The target was the histone H3 lysine-79-specific methyltransferase from Protostomia, an enzyme family that methylates histone H3 on the nucleosome surface. The binder was an 85-residue minibinder, and both chains were numbered sequentially.

Target sequence: MIDEIEITSEDVFLDLGSGVGQVVLQMAAATPCKICLGVEKADVPSRYAEQMTASFKKWMGWYGKKYGEYKLLKGDFLTQEYREKITSASIVFVNNFAFGPTVDHSLKERFADLKDGARIVSSKSFCPLNFRITDRNLS

Starting binder sequence: PRDSVERVGGYTILTIRGRSRASRRFRRFARGLARSAREARRLAREARRIARRAGNSSRDSTRPPRFLAYQVVFLRFLPRYFRRN

Computed backbone of the complex, before any changes:
């Protein structure tokens, strides 16, 4: 029988490039995560994220539903300030489809320091950057 | 232990130093996140376009009705996740 892995109150969720915050708020509403974090660099999405969270609190009160702790942060997730936030996460969401090789490599370096069993959901695989060099290019 | 990889609905789940045995619930949830993220990007692009068109008097708080409509749709969408698991 294959073991199933579920989201639990021990999980820390992180959305890298969180935009208007909807994914983070969805996680806070739908899961028991200890905390749900989002990091967004761009100004306009971050301002809309403030409006989104204000409405979210009102609507969750209207639904009569509790929600978990969340934070929508404005910043560049590749700075040293965010390194510990990344390495402490147990579930990372990142849409990296349009990232260039430099950003992908920088994220791969940080992901190597994630805890065992941490899960990364991405639109493009980091696998080629995470492979051990074992066969093709060894001399 | 090695990293493991599983592909789900056009997204990749990478498990750090562990087996990728994502449950049906987590896979379904990951697909839902992908849909929500695409919609958020579409809305953010639309908000940026609206701000550029408004030019010199941008960011009148009464103005961006498409973002308000998105908020309502998103917030009505949330209960579907409450009832599933």
């Amino acid at each position: 029988m294959i073991d199933e892995i579920e989201i639990t109150s021990e999980d820390v969720f992180l959305d890298l490039g969180s935009g208007v915050g909807q994914v983070v708020l969805q996680m806070a509403a739908a899961t028991p995560c200890k905390i749900c974090l989002g990091v967004e660099k761009a100004d306009v999405p971050s301002r809309y994220a403030e409006q989104m969270t204000a409405s979210f609190k009102k609507w969750m009160g209207w639904y009569g539903k509790k929600y978990g702790e969340y934070k929508l942060l404005k910043g560049d997730f590749l700075t040293q300030e965010y390194r510990e936030k990344i390495t402490s996460a147990s579930i990372v969401f990142v849409n990296n489809f349009a990232f260039g090789p430099t950003v992908d490599h920088s994220l791969k370096e940080r992901f190597a320091d994630l805890k065992d069993g941490a899960r990364i959901v991405s639109s493009k695989s980091f696998c080629p950057l995470n492979f051990r060099i074992t066969d093709r290019n060894l001399s | 232990p090695r990293d493991s990889v599983e592909r789900v609905g056009g997204y990749t789940i990478l498990t750090i130093r562990g087996r990728s045995r994502a449950s049906r619930r987590f896979r379904r949830f990951a697909r839902g996140l992908a849909r929500s993220a695409r919609e958020a990007r579409r809305l953010a692009r639309e908000a940026r376009r609206i701000a550029r068109r408004a030019g010199n008097s941008s960011r009148d708080s009464t103005r961006p009705p498409r973002f308000l409509a998105y908020q309502v749709v998103f917030l009505r969408f949330l209960p579907r996740y409450f009832r599933r698991n």

All structures were computed, and every effect reported here rests on how a structure prediction model scored the interface; nothing was measured.

The site combined an exposed strand edge with greasy helical surfaces. Target residues Gly117 to Ser122 formed the strand, with Phe93 beside it. Two target helices supplied Val23, Gln26 and Met27, and Tyr48, Met52, Phe56 and Met60. An acidic loop, including Asp3 and Glu4, lay at one margin. In the starting model, the binder's second strand (residues 11 to 16) paired with the target strand, its first helix placed Phe26, Phe29 and Leu33 on nonpolar surface, and its second helix did the same with Phe67, Phe74 and Leu75.

The first design combined Tyr11→Trp, Ile16→Leu and Ala40→Ser. Binder Tyr11 lay against target Phe93, Val121, Ser122 and Ser123; Ile16 touched Leu114, Ala118 and Ile120 while its backbone paired with the strand; Ala40 rested on Gln22. The complex was predicted to form about as readily as before, so the parent sequence stayed unchanged. Trp11 added Asn95, Leu16 exchanged Ala118 and Ile120 for Leu129, and Ser40 hydrogen-bonded to Gln22. These gains and losses may simply have offset each other.

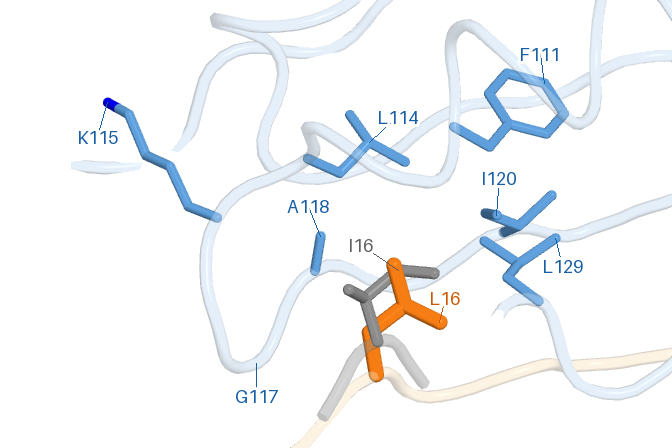
Binder Ile16→Leu, with the old side chain gray, the new one orange and target residues, including Leu114, Ala118, Ile120 and Leu129, blue. The close-ups each come from a single predicted structure, whose polar contacts are dashed; the text follows the consensus of the predictions, so the two can differ.

The next design carried Arg2→Pro, Tyr11→Phe and Gln71→Pro. Arg2 sat near target Arg132, a like charge; Tyr11 had the contacts described above; Gln71 hydrogen-bonded to Ser55 and the backbone of Gln51 and touched Met52. The predicted result was essentially unaltered binding, and the parent sequence was kept. Phe11 held all of Tyr11's contacts, which suggests that the ring mattered more there than the hydroxyl. Pro71 touched Trp59 instead, and the whole pose shifted, so the separate effects could not be read.

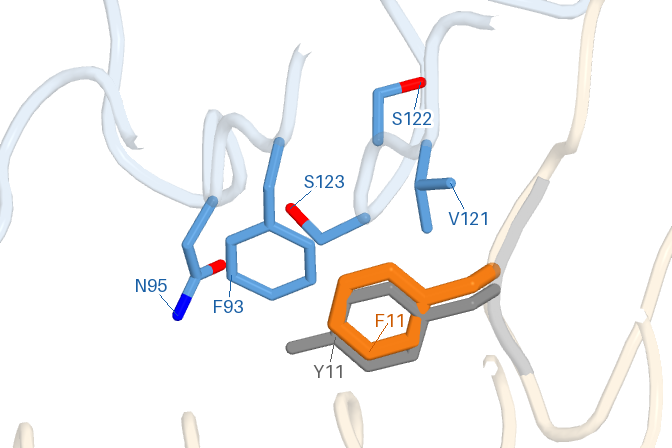
Binder Tyr11→Phe beside target Phe93, Asn95, Val121, Ser122 and Ser123.

Tyr11→Trp and Ile16→Leu then returned, this time with Ala22→Pro. Ala22 had no steady target contact. For this design the predicted affinity improved, and all three substitutions entered the parent sequence. Trp11 again reached Asn95, Leu16 kept Leu114 and its backbone pairing, and Pro22 only brushed Glu6 and Arg119. The contacts did not clearly explain the gain. The first two substitutions had made no difference alongside Ala40→Ser, so Pro22 may have contributed, but it was never tested alone.

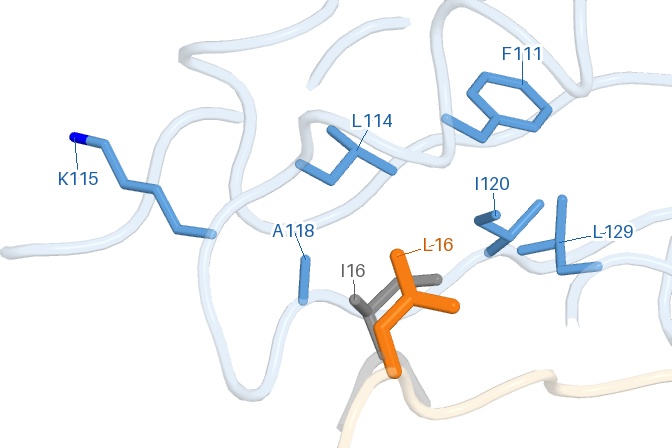
Binder Ile16→Leu near target Leu114, Ala118, Ile120 and Leu129.

Leu14→Arg, Tyr81→Phe and Arg84→Leu came next. Binder Leu14 packed against target Ile120, Cys127 and Leu129, Tyr81 against Gln26, and Arg84 touched nothing steadily. Together they were likely detrimental to binding, by prediction, relative to the parent sequence, and were not kept. Arg14 preserved the backbone pairing with Ile120 and hydrogen-bonded to the backbone of Phe126, but gave up Leu14's nonpolar packing, a possible cost. Phe81 added Phe56, while Leu84 still found no partner.

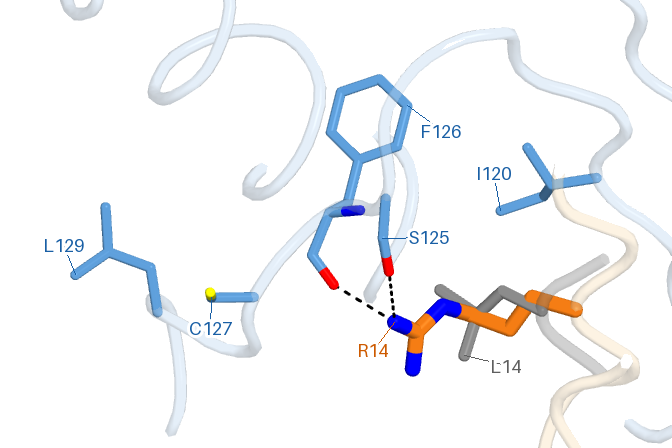
Binder Leu14→Arg near target Ile120, Ser125, Phe126, Cys127 and Leu129.

The following design had Ser20→Arg, Phe26→Leu and Ala37→Leu. Ser20 barely met target Arg119; Phe26 packed on Glu6, Ile7, Ile91, Arg119 and Val121; Ala37 touched Phe93. This complex was predicted to form more readily, and all three substitutions were carried forward. Arg20 now lay along Asp3, Glu4 and Ile5, and neighboring Arg21 gained backbone pairing with Asp3 and Ile5. Leu26 kept Ile7, Arg119 and Val121, while Leu37 made only slight contact with Gln22. A positive side chain beside an acidic loop is a plausible source of the gain, though the three changes were not separated.

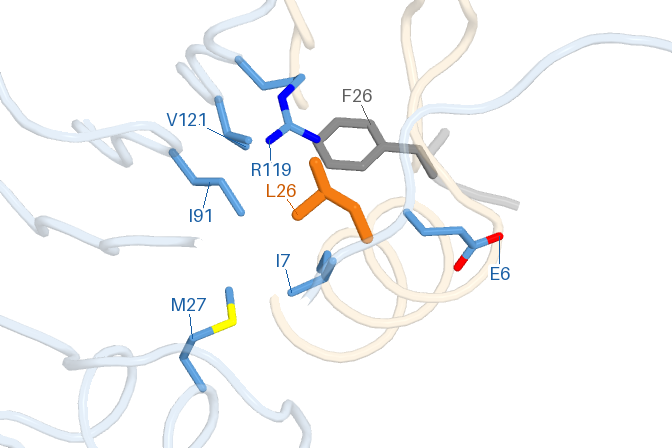
Binder Phe26→Leu among target Glu6, Ile7, Ile91, Arg119 and Val121.

Four substitutions followed: Pro22→Glu, Arg27→Gln, Phe82→Tyr and Arg83→Leu. Pro22 grazed target Glu4 and Ile5, Arg27 formed a salt bridge with Glu4, Phe82 packed on Met60, Tyr63 and Lys65, and Arg83 had no steady contact. What they produced together was much weaker predicted binding, and the parent sequence stood. Gln27 lost the salt bridge, Tyr82 moved to Gln26 and Ala30, and Leu83 took up Met60 and Lys65. Losing positive charge and adding negative charge near the acidic loop probably hurt, although the pose also shifted.

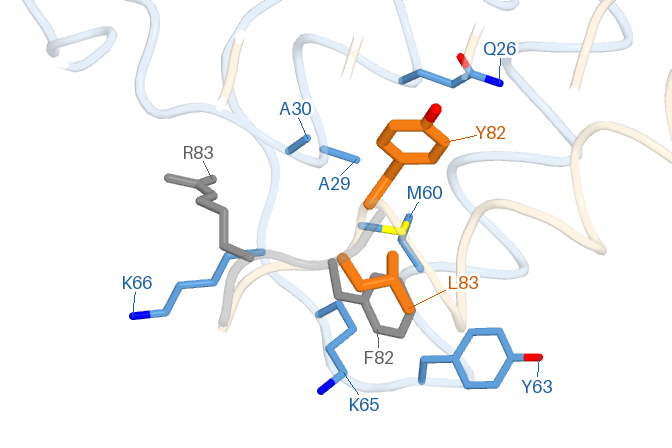
Binder Phe82→Tyr and Arg83→Leu around target Gln26, Ala30, Met60, Tyr63 and Lys65.

Arg21→Tyr, Arg25→Ser, Leu26→Phe and Pro64→Tyr were then combined. Arg21 touched target Ile2 and paired through its backbone with Asp3 and Ile5; Arg25 packed on Ile7 and Thr31 and hydrogen-bonded to the backbone of Ala30; Leu26 covered Ile7, Arg119 and Val121; Pro64 met Tyr48. The predicted affinity declined sharply, and none were kept. Tyr21 retained its listed contacts, Ser25 was left with a hydrogen bond to Glu6, Phe26 traded Arg119 for Ile91, and Tyr64 moved to Val44. The loss of two positive charges near acidic residues is one possible reason.

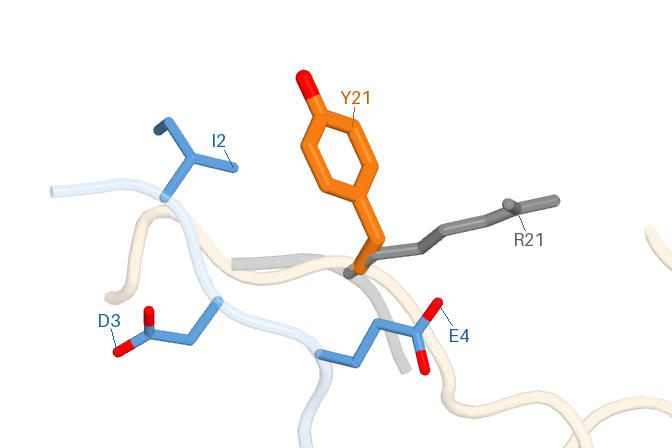
Binder Arg21→Tyr beside target Ile2, Asp3 and Glu4.

Another design joined Arg21→Lys, Phe29→Met and Gln71→Val. Arg21 had the same contacts as before, Phe29 packed on target Val23, Gln26 and Met27, and Gln71 on Met52. It was likely strongly detrimental to binding, according to the prediction, and the parent sequence remained. Lys21 only grazed Glu4 and Ile5 and lost its backbone pairing, even though its charge was unchanged. Met29 kept only Met27, while Val71 still touched Met52. The smaller nonpolar contact at position 29 may have added to the damage.

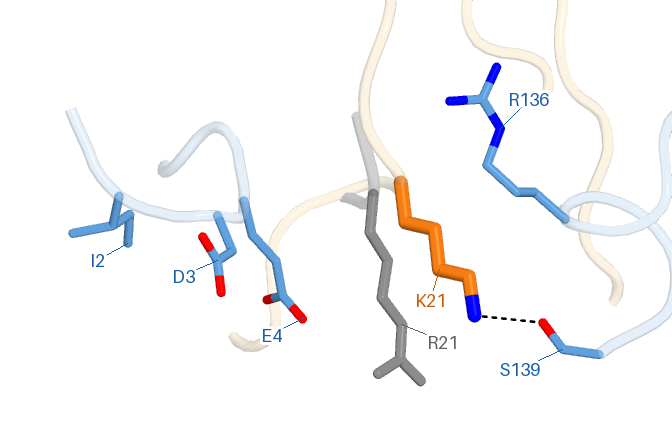
Binder Arg21→Lys near target Ile2, Asp3, Glu4, Arg136 and Ser139.

Gly10→Tyr, Thr15→Lys and Gln71→Ile were next. Gly10 grazed target Ser123, Thr15 packed on Gly117, and Gln71 on Met52. The complex was predicted to form far less readily, and the parent sequence was retained. The model could not place the new side chains reliably, so no contact-based reason could be given.

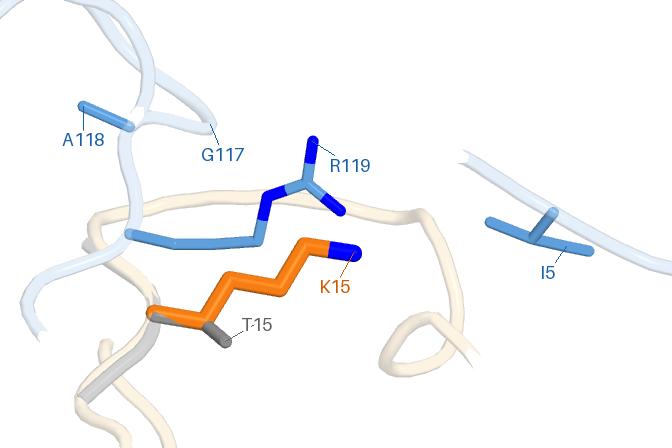
Binder Thr15→Lys near target Ile5, Gly117, Ala118 and Arg119.

Arg63→His was paired with Tyr81→Phe. Arg63 had no steady contact, while Tyr81 packed on target Gln26 and hydrogen-bonded to it. Tighter binding was predicted, and both substitutions joined the parent sequence. His63 brushed Tyr48, and Phe81 kept its packing on Gln26 without the hydrogen bond. That bond was evidently dispensable in the model, but the contacts did not show where the gain came from.

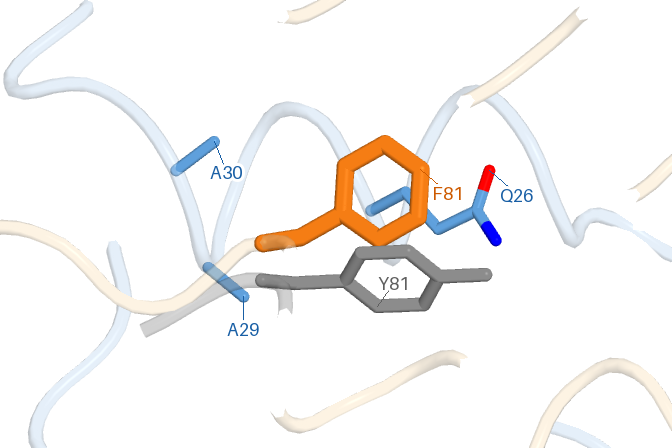
Binder Tyr81→Phe beside target Gln26, Ala29 and Ala30.

Leu14→Arg reappeared with Ala30→Val and Phe82→Ile. Leu14 now packed on target Ile120 and Leu129, Ala30 had no steady contact, and Phe82 held Met60, Tyr63 and Lys65. The predicted affinity held steady, so the parent sequence did not change. Arg14 kept its backbone pairing and hydrogen-bonded to Ser125, Val30 reached Val121, and Ile82 preserved all three contacts of Phe82. Polar contacts at position 14 may have made up for the lost packing.

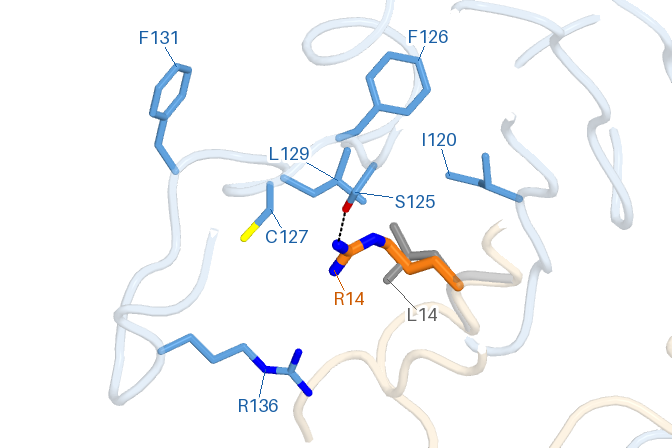
Binder Leu14→Arg near target Ile120, Ser125, Phe126 and Leu129.

Glu6→Asp and Arg17→Trp were introduced together. Glu6 touched nothing steadily, whereas Arg17 formed a salt bridge with target Asp116 and hydrogen-bonded to the backbone of Leu114. The pair was likely detrimental to binding, by prediction, and was set aside. Asp6 remained without contact, and Trp17 packed on Asp116 but lost both polar interactions. Trading a positive side chain for a neutral one opposite an aspartate is the likeliest reason.

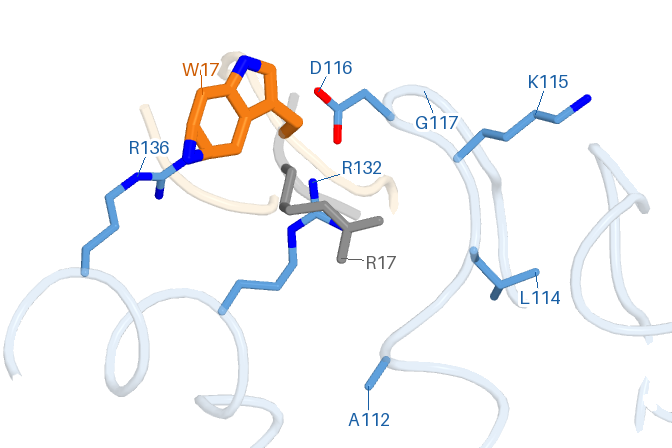
Binder Arg17→Trp near target Leu114, Asp116 and Arg132.

Leu14→Arg then came with Ala40→Ser, Leu43→Ala and Tyr70→Ile. Leu14 packed on target Ile120 and Leu129, Tyr70 brushed Gln22 and Met52, and Ala40 and Leu43 had no steady contact. This complex was predicted to form more readily, and all four substitutions were carried forward. Arg14 hydrogen-bonded to Ser125 and the backbone of Phe126, Ser40 hydrogen-bonded to Gln22, Ala43 stayed clear of the target, and Ile70 added slight contact with Val20. The new polar contacts may have helped, but the credit remained shared.

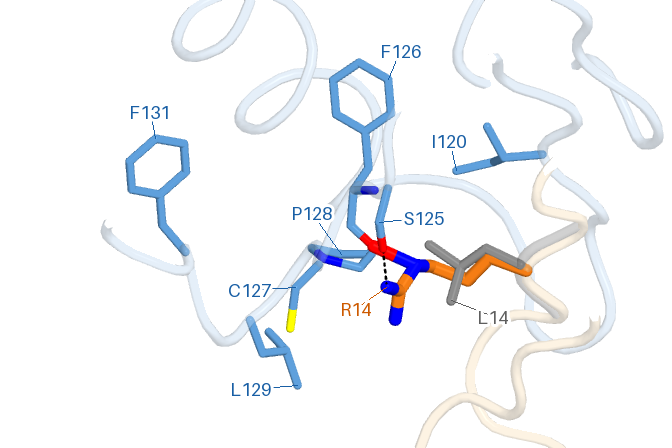
Binder Leu14→Arg near target Ile120, Ser125, Phe126 and Leu129.

Asn56→Val and Phe82→Ile followed. Asn56 had no steady contact; Phe82 packed on target Met60, Tyr63 and Lys65. Unaltered binding was predicted, and the parent sequence was kept. Val56 still touched nothing, and Ile82 held the same three residues, consistent with a need for nonpolar bulk rather than an aromatic ring.

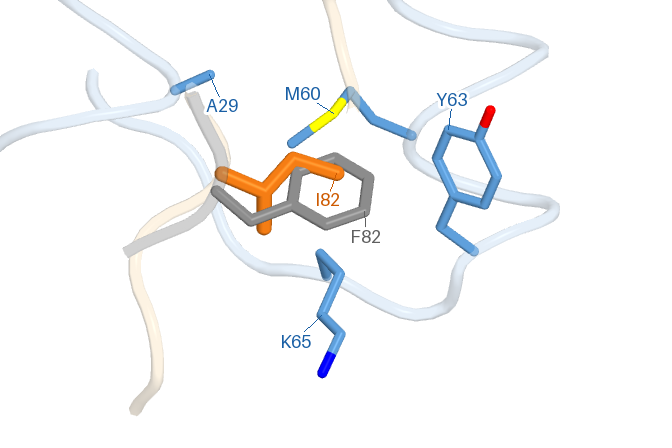
Binder Phe82→Ile against target Ala29, Met60, Tyr63 and Lys65.

Phe82→Ile was next joined by Gln71→Leu. Gln71 hydrogen-bonded to target Ser55, and Phe82 had its usual contacts. The predicted affinity held steady, leaving the parent sequence in place. Leu71 lost the hydrogen bond and only grazed Met52 and Ser55, while Ile82 again matched Phe82. The bond to Ser55 therefore seemed to contribute little.

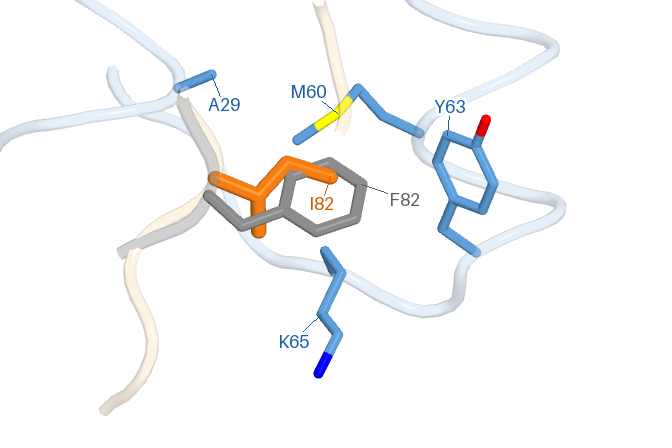
Binder Phe82→Ile beside target Met60, Tyr63 and Lys65.

The same pair was then combined with Arg84→Leu, at a position without steady contact. The set was likely neutral for binding, by prediction, and was not adopted. Ile82 and Leu71 behaved as before, while Leu84 packed on target Ala30 and neighboring Asn85 gained contacts with Ala29 and Ala30. These extra contacts at the chain end brought no predicted benefit.

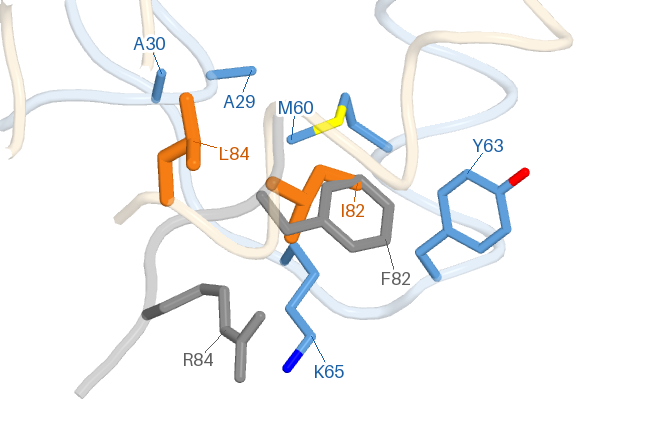
Binder Phe82→Ile and Arg84→Leu around target Ala29, Ala30, Met60, Tyr63 and Lys65.

The best design overall was therefore the parent sequence last updated with Arg14, Ser40, Ala43 and Ile70. It was predicted to bind far better than the starting sequence.

Final binder sequence: PRDSVERVGGWTIRTLRGRRRPSRRLRRFARGLARSLRESRRAAREARRIARRAGNSSRDSTHPPRFLAIQVVFLRFLPRFFRRN

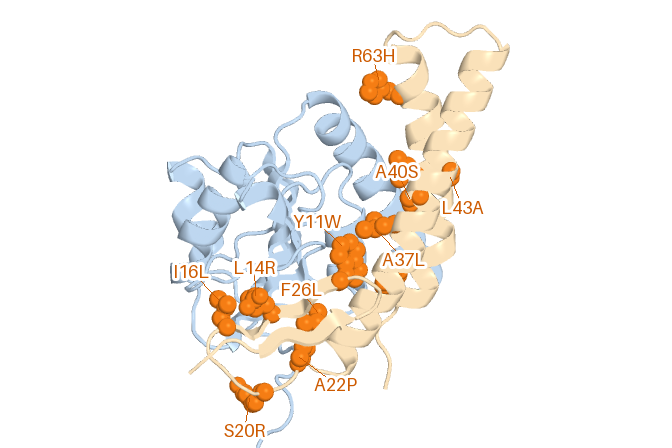
The whole final complex, with the target pale blue, the binder pale orange and side chains that differ from the start shown as orange spheres.

Taken together, the predictions favored a binder strand whose backbone paired with target residues 117 to 122. Position 11 suited a large aromatic ring against Phe93 and Val121, and position 16 a branched aliphatic side chain. Position 14 accepted leucine or arginine, with arginine's value depending on its companions. Arginine looked best at position 17, facing Asp116, and at positions 20, 21 and 27 along the acidic loop; lysine at 21 appeared only in a much weaker design, so charge alone may not suffice there.

On the helices, the predictions favored nonpolar side chains at 26, 29, 33, 67, 74, 75 and 78, although most of these were never varied. Phenylalanine served well at 81, and phenylalanine or isoleucine at 82. Gln71 looked replaceable, since leucine and proline there came with no loss, while the poor designs with valine or isoleucine also carried other changes. The main things to avoid were removing positive charge opposite Asp3, Glu4 or Asp116, adding negative charge near that acidic loop, and shrinking the nonpolar contacts on the target helices. These cautions remain tentative where substitutions were tested only in groups.